Designing a minibinder against a Dabb family protein from Pararobbsia silviterrae

Our target was a Dabb family protein from Pararobbsia silviterrae, and the sequence we worked with may be just one domain of it.

Target sequence: MPIRHIVLCQFRPDVPVSAQQDLIDKIEALGKIDGIRFEHFSSGRNVSEEGRSNGFESGFSMDFADAGALTAYLVHPEHQKLGAALVALLESGIDSLCVFDMDIGVHG

The binder sat mainly on helical parts of this protein. The target residues involved were T71, L74, V75, P77, Q80, K81, G83, A84, A85, V87, A88 and I94 in helices, with H76 in a loop. Much of that surface is greasy, and around G83 to A85 the side chains are very small. Q80 adds a polar group, and K81 a positive charge. Everything that follows, structures and binding effects alike, was computed rather than measured at the bench.

The binder was an 87-residue minibinder, and this was our first baseline: GAPTPDELFDLLYDLWRRATDDEADDGDFDEVEEEIEDFEEKADAYADDPDPEVRAALIFFEFFIDRIRRKIRRLRRRRRRRRRRRR

Modelled complex:
Amino acid sequence: MPIRHIVLCQFRPDVPVSAQQDLIDKIEALGKIDGIRFEHFSSGRNVSEEGRSNGFESGFSMDFADAGALTAYLVHPEHQKLGAALVALLESGIDSLCVFDMDIGVHG
Amino acid sequence: GAPTPDELFDLLYDLWRRATDDEADDGDFDEVEEEIEDFEEKADAYADDPDPEVRAALIFFEFFIDRIRRKIRRLRRRRRRRRRRRR
């Protein structure tokens, strides 16, 4: 079951955009580390005009071939270290992080 | 001195690898679970650390520990089923 791992963040207002981007770039670079495999990394800021984003103005996503690949990423020490660094920059710690693991396989 | 958060993440990863080793048995699972309890006692000392990155690391320690515990529960159930089917 292929999985799209989606992460939305509420960074603190005092964190410069360059620092936000630097951290996200380091997360993208994890895809080149031995033992981590993902594809289709994307990141960006919210451009929705609908007023439904609940303060989550930044995000990134990547695709894993299956749950095993996602687990290998989640448990990897380099991911864990960057995750802690990310949460330290968020408005309300872990409450400013939204994780959605989308099943993108054929359904039905 | 006291281990850094990075060193603690490496420790938890080692526990994960030991528990998920193809040859791991119930004794290995017991050892990993015991070391997790020891880890949790030591990590409590950092709950009030002034560094926000250290406090954030504790949250990720909890997520990782929960994942290890869930994996061990599944592996124990799988081993019990195999033992019951071996006759």

Two of its helices met the target. On helix 1, D6 and F9 lay against the target's K81, with F9 also touching Q80, while D10 formed a salt bridge with K81. Y13 covered V75 and P77, and W16 covered T71 and V75. On helix 3, E53 touched A85, A56 sat against A84, V87 and A88, and F60 contacted G83, A84 and V87. I59 and F63 both met I94, F64 lay over V75 and Q80, and R67 rested on L74.

We began on helix 1 with F9W, a mutant predicted to bind worse than the baseline. Phenylalanine had touched the target's Q80 and K81, and tryptophan kept both. E53 gained a contact with A84, but F64 lost its contact with Q80. The larger ring may have disturbed its surroundings slightly. The baseline stayed as it was.

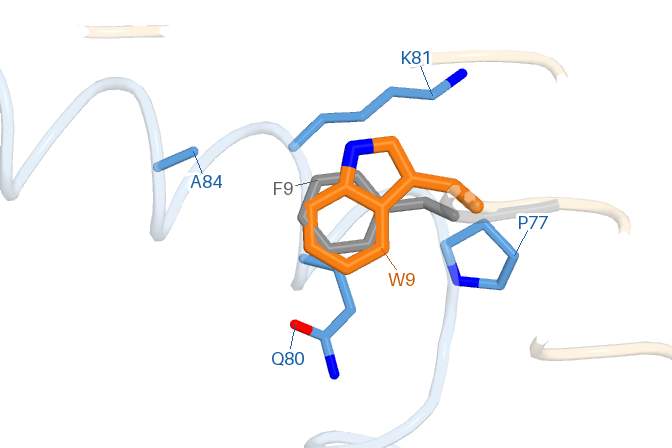
F9W on the binder, old side chain gray and new one orange, with target residues P77, Q80, K81 and A84 in blue. Here and below, any dashes link polar atoms that lie close in one sampled model; the discussion ignores those that don't recur across predictions.

On helix 3, the next mutation was F60S, and it was predicted to be very harmful. F60 had covered the target's G83, A84 and V87. With serine there, the model no longer settled on a reliable interface. Serine is small and polar, so it probably could not replace the greasy cover phenylalanine gave. We kept the baseline.

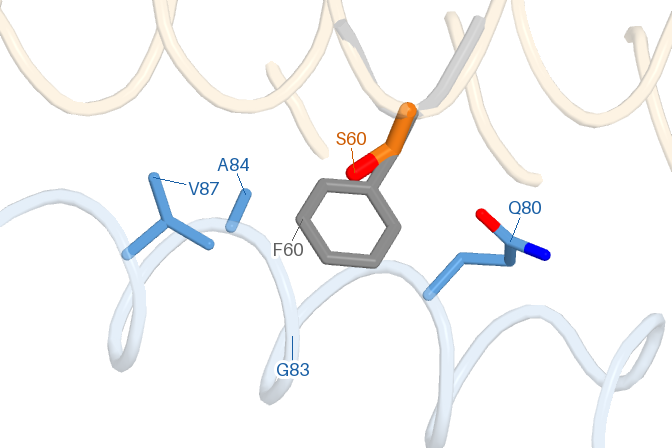
F60S laid onto the earlier design's pose, with target residues Q80, G83, A84 and V87.

Back at position 9, we looked at F9Q, which ranked far lower than the baseline. The phenylalanine's contacts with the target's Q80 and K81 could not be traced in the mutant, because its predicted placement was too uncertain. Glutamine is polar and has no aromatic ring, which likely made it a poor stand-in. The baseline was unchanged.

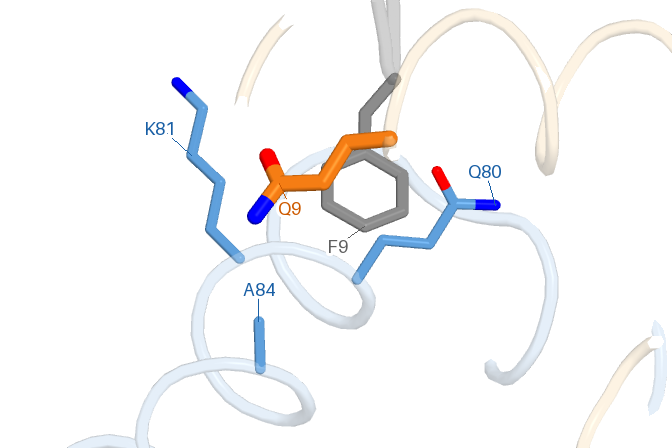
F9Q on the binder, with target residues Q80, K81 and A84.

One turn along helix 1 came Y13W, and its predicted binding was sharply reduced. Tyrosine had lain against the target's V75 and P77, whereas the tryptophan mutant gave no dependable arrangement. Both side chains are aromatic, so losing a ring was not the problem; the greater size of tryptophan may have been. The mutation was not carried forward.

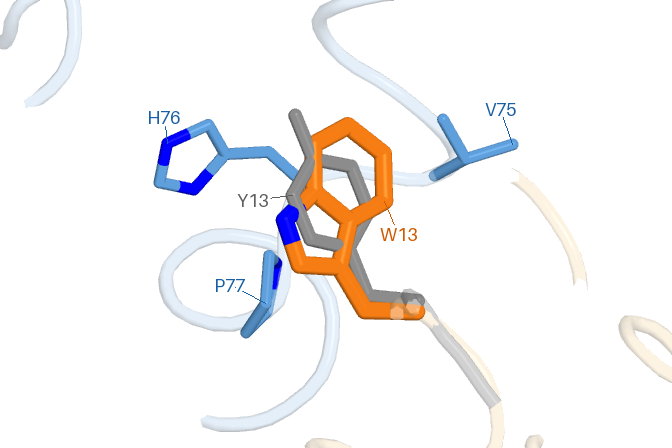
Y13W on the binder, with target residues V75, H76 and P77.

At the far end of the helix 3 contact surface, R67M was expected to reduce affinity strongly. The arginine had rested on the target's L74. Methionine is greasy too, and might have been expected to suit a leucine, yet the predicted complex lost its definition. The contacts alone do not explain why. We returned to the same baseline.

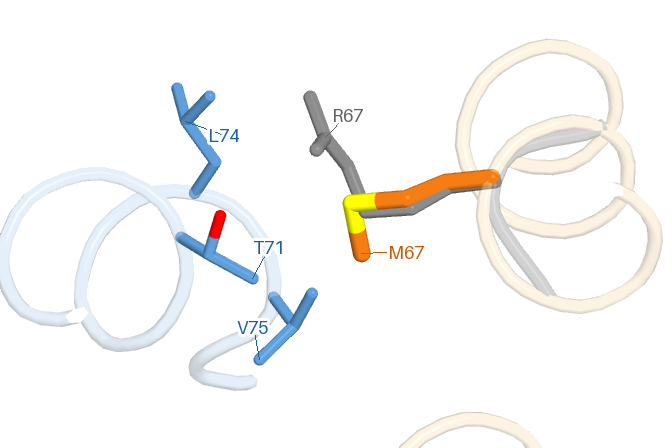
R67M laid onto the earlier design's pose, with target residues T71, L74 and V75.

The same position then received phenylalanine. R67F was predicted to bind worse, though the drop was less severe than with methionine. F67 kept the target's L74 and added T71 and V75, so locally it touched more. Elsewhere, E53 lost A85 and A56 lost A84. The new contacts perhaps came at the expense of the old ones. The baseline held.

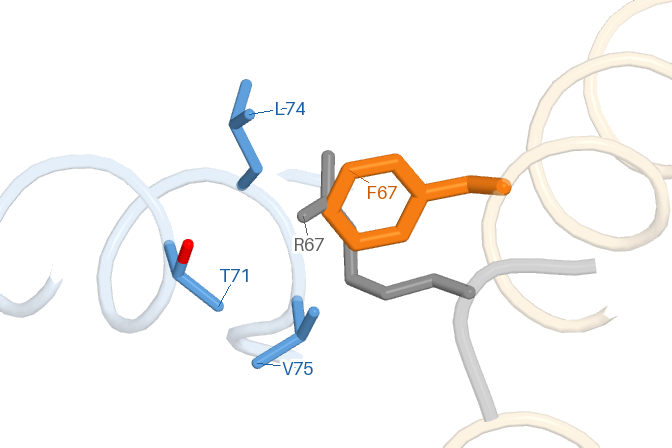
R67F on the binder, with target residues T71, L74 and V75.

F64Y changed a phenylalanine by a single hydroxyl group, and the mutant ranked far lower. F64 had covered the target's V75 and Q80; with tyrosine, no trustworthy interface emerged. The added polar group may have been poorly tolerated beside the greasy V75. We left phenylalanine in place.

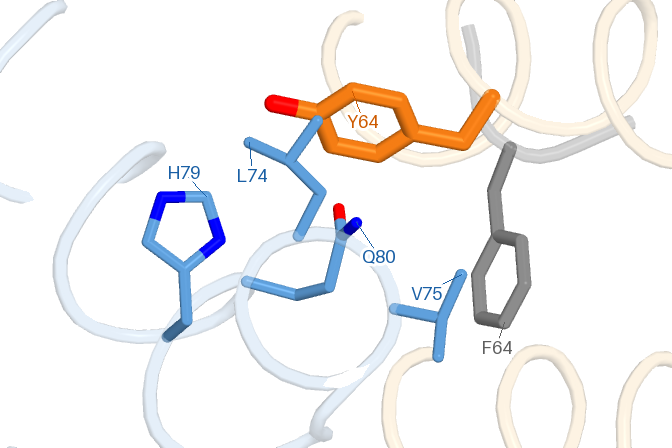
F64Y laid onto the earlier design's pose, with target residues L74, V75, H79 and Q80.

W16F swapped one aromatic side chain for a smaller one, and it was predicted to be very harmful. The tryptophan had spanned the target's T71 and V75. For phenylalanine, the model offered no clear position. A smaller ring probably covered less of that patch. W16 remained in the baseline.

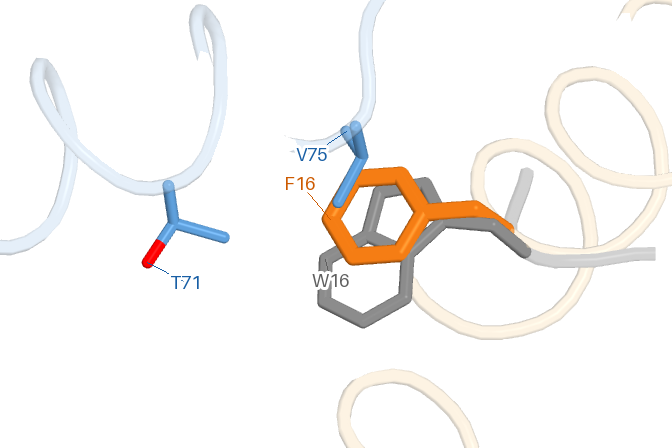
W16F on the binder, with target residues T71 and V75.

D6N kept the side chain's size almost the same but removed its negative charge. Predicted binding was greatly reduced. D6 had sat against the target's K81, and the asparagine mutant left the interface unresolved. Since lysine is positively charged, the loss of an attractive charge is a reasonable suspect. The aspartate stayed.

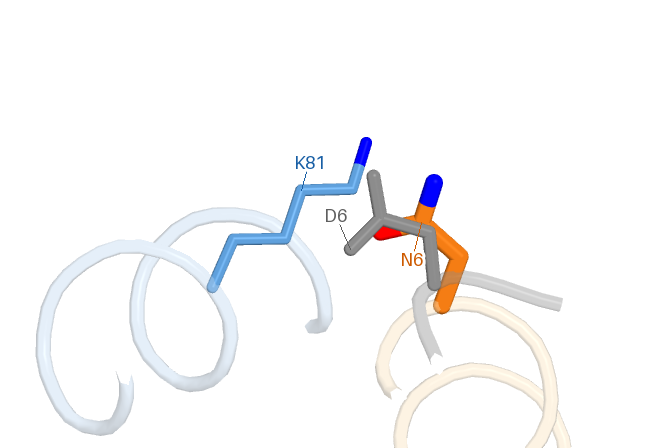
D6N on the binder, with target residue K81.

With A56R, a very small residue became a long, charged one, and the mutant was predicted to bind far worse. A56 had fitted against the target's A84, V87 and A88. Arginine could not be placed there with any certainty. Its bulk and charge were both likely out of keeping with such a small, greasy patch. The baseline did not move.

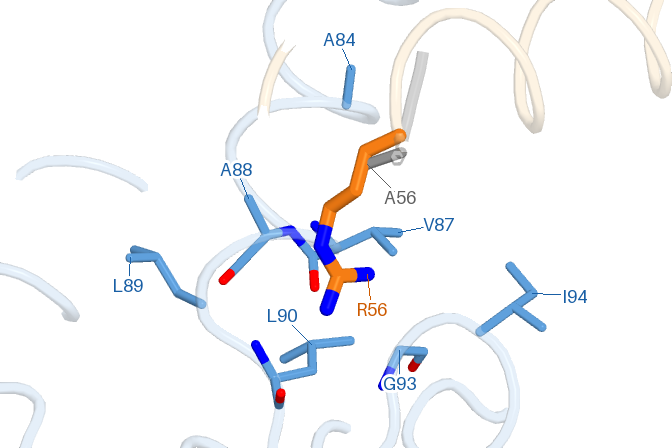
A56R laid onto the earlier design's pose, with target residues A84, V87, A88, L89, L90, G93 and I94.

F9N returned us to position 9, and it was expected to reduce affinity severely. The contacts of F9 with the target's Q80 and K81 again gave way to an ill-defined prediction. Asparagine is both smaller than phenylalanine and polar, so it probably left this spot undercovered. F9 was retained.

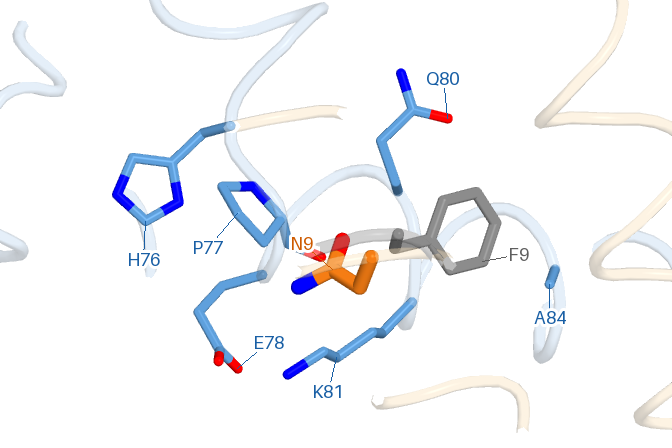
F9N laid onto the earlier design's pose, with target residues H76, P77, E78, Q80, K81 and A84.

R55Q, on helix 3, was predicted to be helpful, and it became the new baseline. Neither the arginine nor the glutamine had a steady contact with the target, so the gain did not come from a visible new grip at position 55. Nearby, P52 now touched the target's A88. Whether that contact accounts for the improvement is unclear.

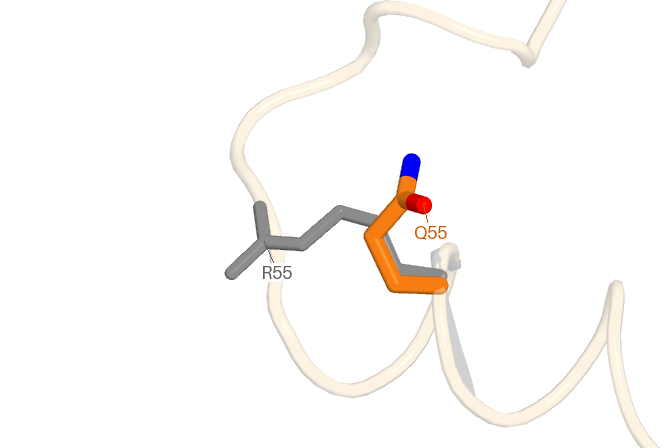
R55Q on the binder, with no target residue close enough to be drawn.

Against this R55Q baseline, we examined P52E, which ranked far lower. Proline had touched the target's A88. Glutamate kept that contact and even formed a salt bridge with the target's R12. On paper that looks like a gain, so the contacts do not explain the predicted loss. P52 went back in.

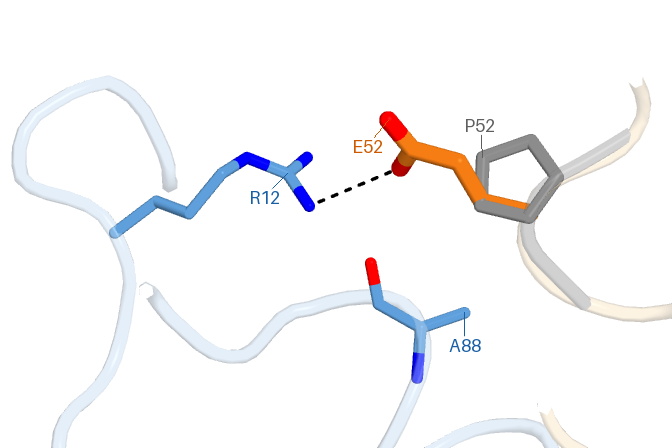
P52E on the binder, with target residues R12 and A88.

F9Y was predicted to be very harmful. In the current baseline, F9 touched the target's A84 as well as Q80 and K81, but the tyrosine mutant gave no firm picture of the interface. The ring was still there, so the extra hydroxyl, being polar, is the likelier source of trouble. R55Q alone remained the baseline.

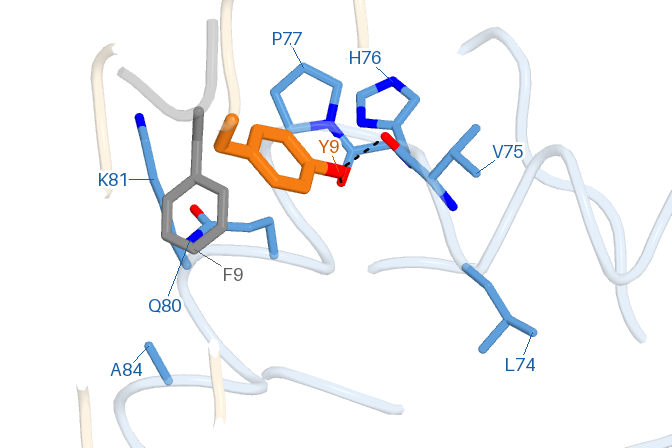
F9Y on the binder, with target residues L74, V75, H76, P77, Q80, K81 and A84.

Y13I exchanged an aromatic side chain for a branched, greasy one, and predicted binding fell steeply. Y13 now contacted the target's V75, H76 and P77, while isoleucine had no well-supported position. The absence of a flat ring may have mattered here. Tyrosine was kept.

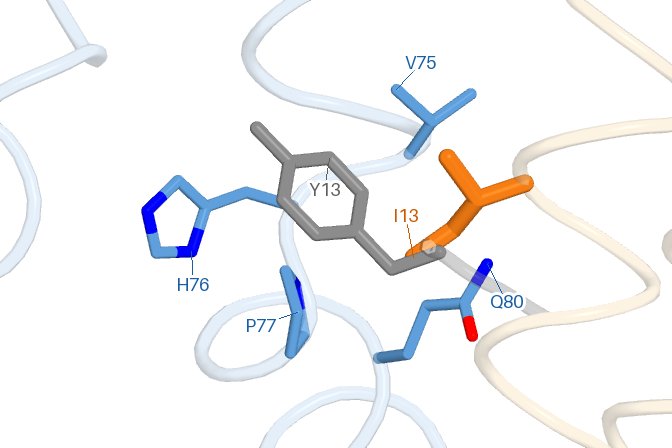
Y13I on the binder, with target residues V75, H76, P77 and Q80.

We then repeated Y13W, this time with R55Q present. The mutant was again predicted to bind far worse. This time the picture was clearer: tryptophan touched V75, H76 and P77 on the target, exactly as tyrosine had. Contact with the right neighbors was evidently not enough, and tryptophan's extra bulk remains a possible reason. The baseline stood.

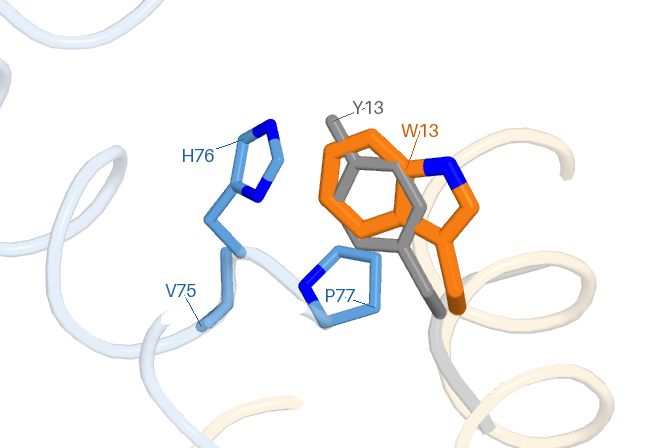
Y13W on the binder carrying R55Q, with target residues V75, H76 and P77.

F64M was expected to reduce affinity markedly. Where phenylalanine had met both V75 and Q80 on the target, methionine kept only V75. F63 also lost its contact with I94. Methionine is greasy but has no ring, so it probably covered this area less well. We held on to F64.

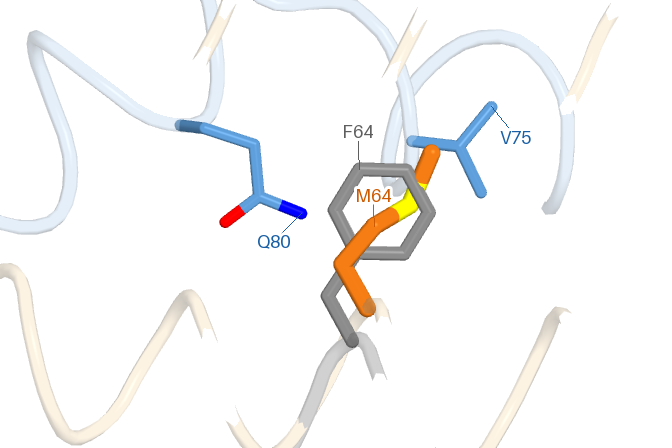
F64M on the binder, with target residues V75 and Q80.

F60L was predicted to bind better, and it was carried forward alongside R55Q. Leucine kept the target's G83 and A84 but gave up V87, so the improvement did not come from touching more residues. A smaller side chain that is still greasy may simply have suited the tiny residues there.

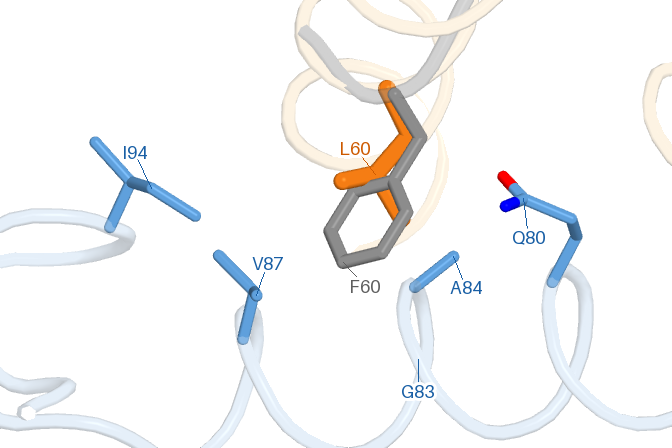
F60L on the binder, with target residues Q80, G83, A84, V87 and I94.

That mutant, R55Q+F60L, was the best design overall, and it ranked far higher than the starting one: GAPTPDELFDLLYDLWRRATDDEADDGDFDEVEEEIEDFEEKADAYADDPDPEVQAALILFEFFIDRIRRKIRRLRRRRRRRRRRRR

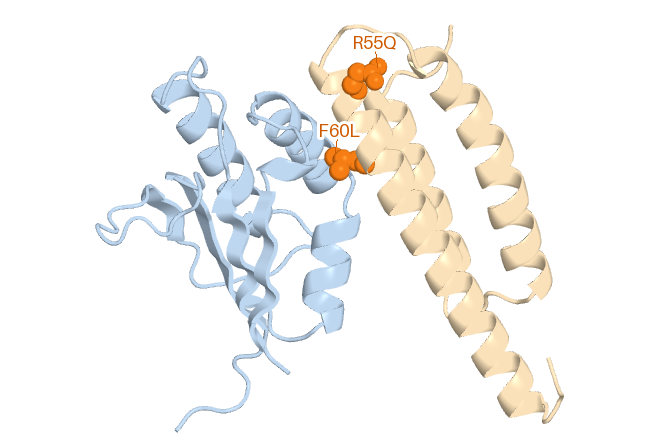
The whole final complex, target pale blue and binder pale orange, with the side chains that differ from the start shown as orange spheres.

So what does this target want from a binder? The predictions favor an acidic side chain at D6, facing the target's K81. D10 forms a salt bridge with the same lysine, though we never varied it. At F9 they favor phenylalanine: tryptophan was worse, and tyrosine, glutamine and asparagine were much worse. Tyrosine suited position 13 better than tryptophan or isoleucine, and tryptophan suited position 16 better than phenylalanine.

On helix 3, A56 should stay small, judging by arginine, the only replacement examined. Position 60 wants a greasy side chain of moderate size, with leucine ahead of phenylalanine and serine far behind. F64 is best left as phenylalanine, without a hydroxyl and with its ring. R67 was better than methionine or phenylalanine, and P52 better than glutamate, for reasons the contacts leave open. Glutamine at 55 was favored without touching the target.

The predictions advise against polar replacements at the greasy contact positions, against bulk beside the target's small alanines, and against judging a mutation by its contact list alone. Whether any of these designs truly binds is still unknown.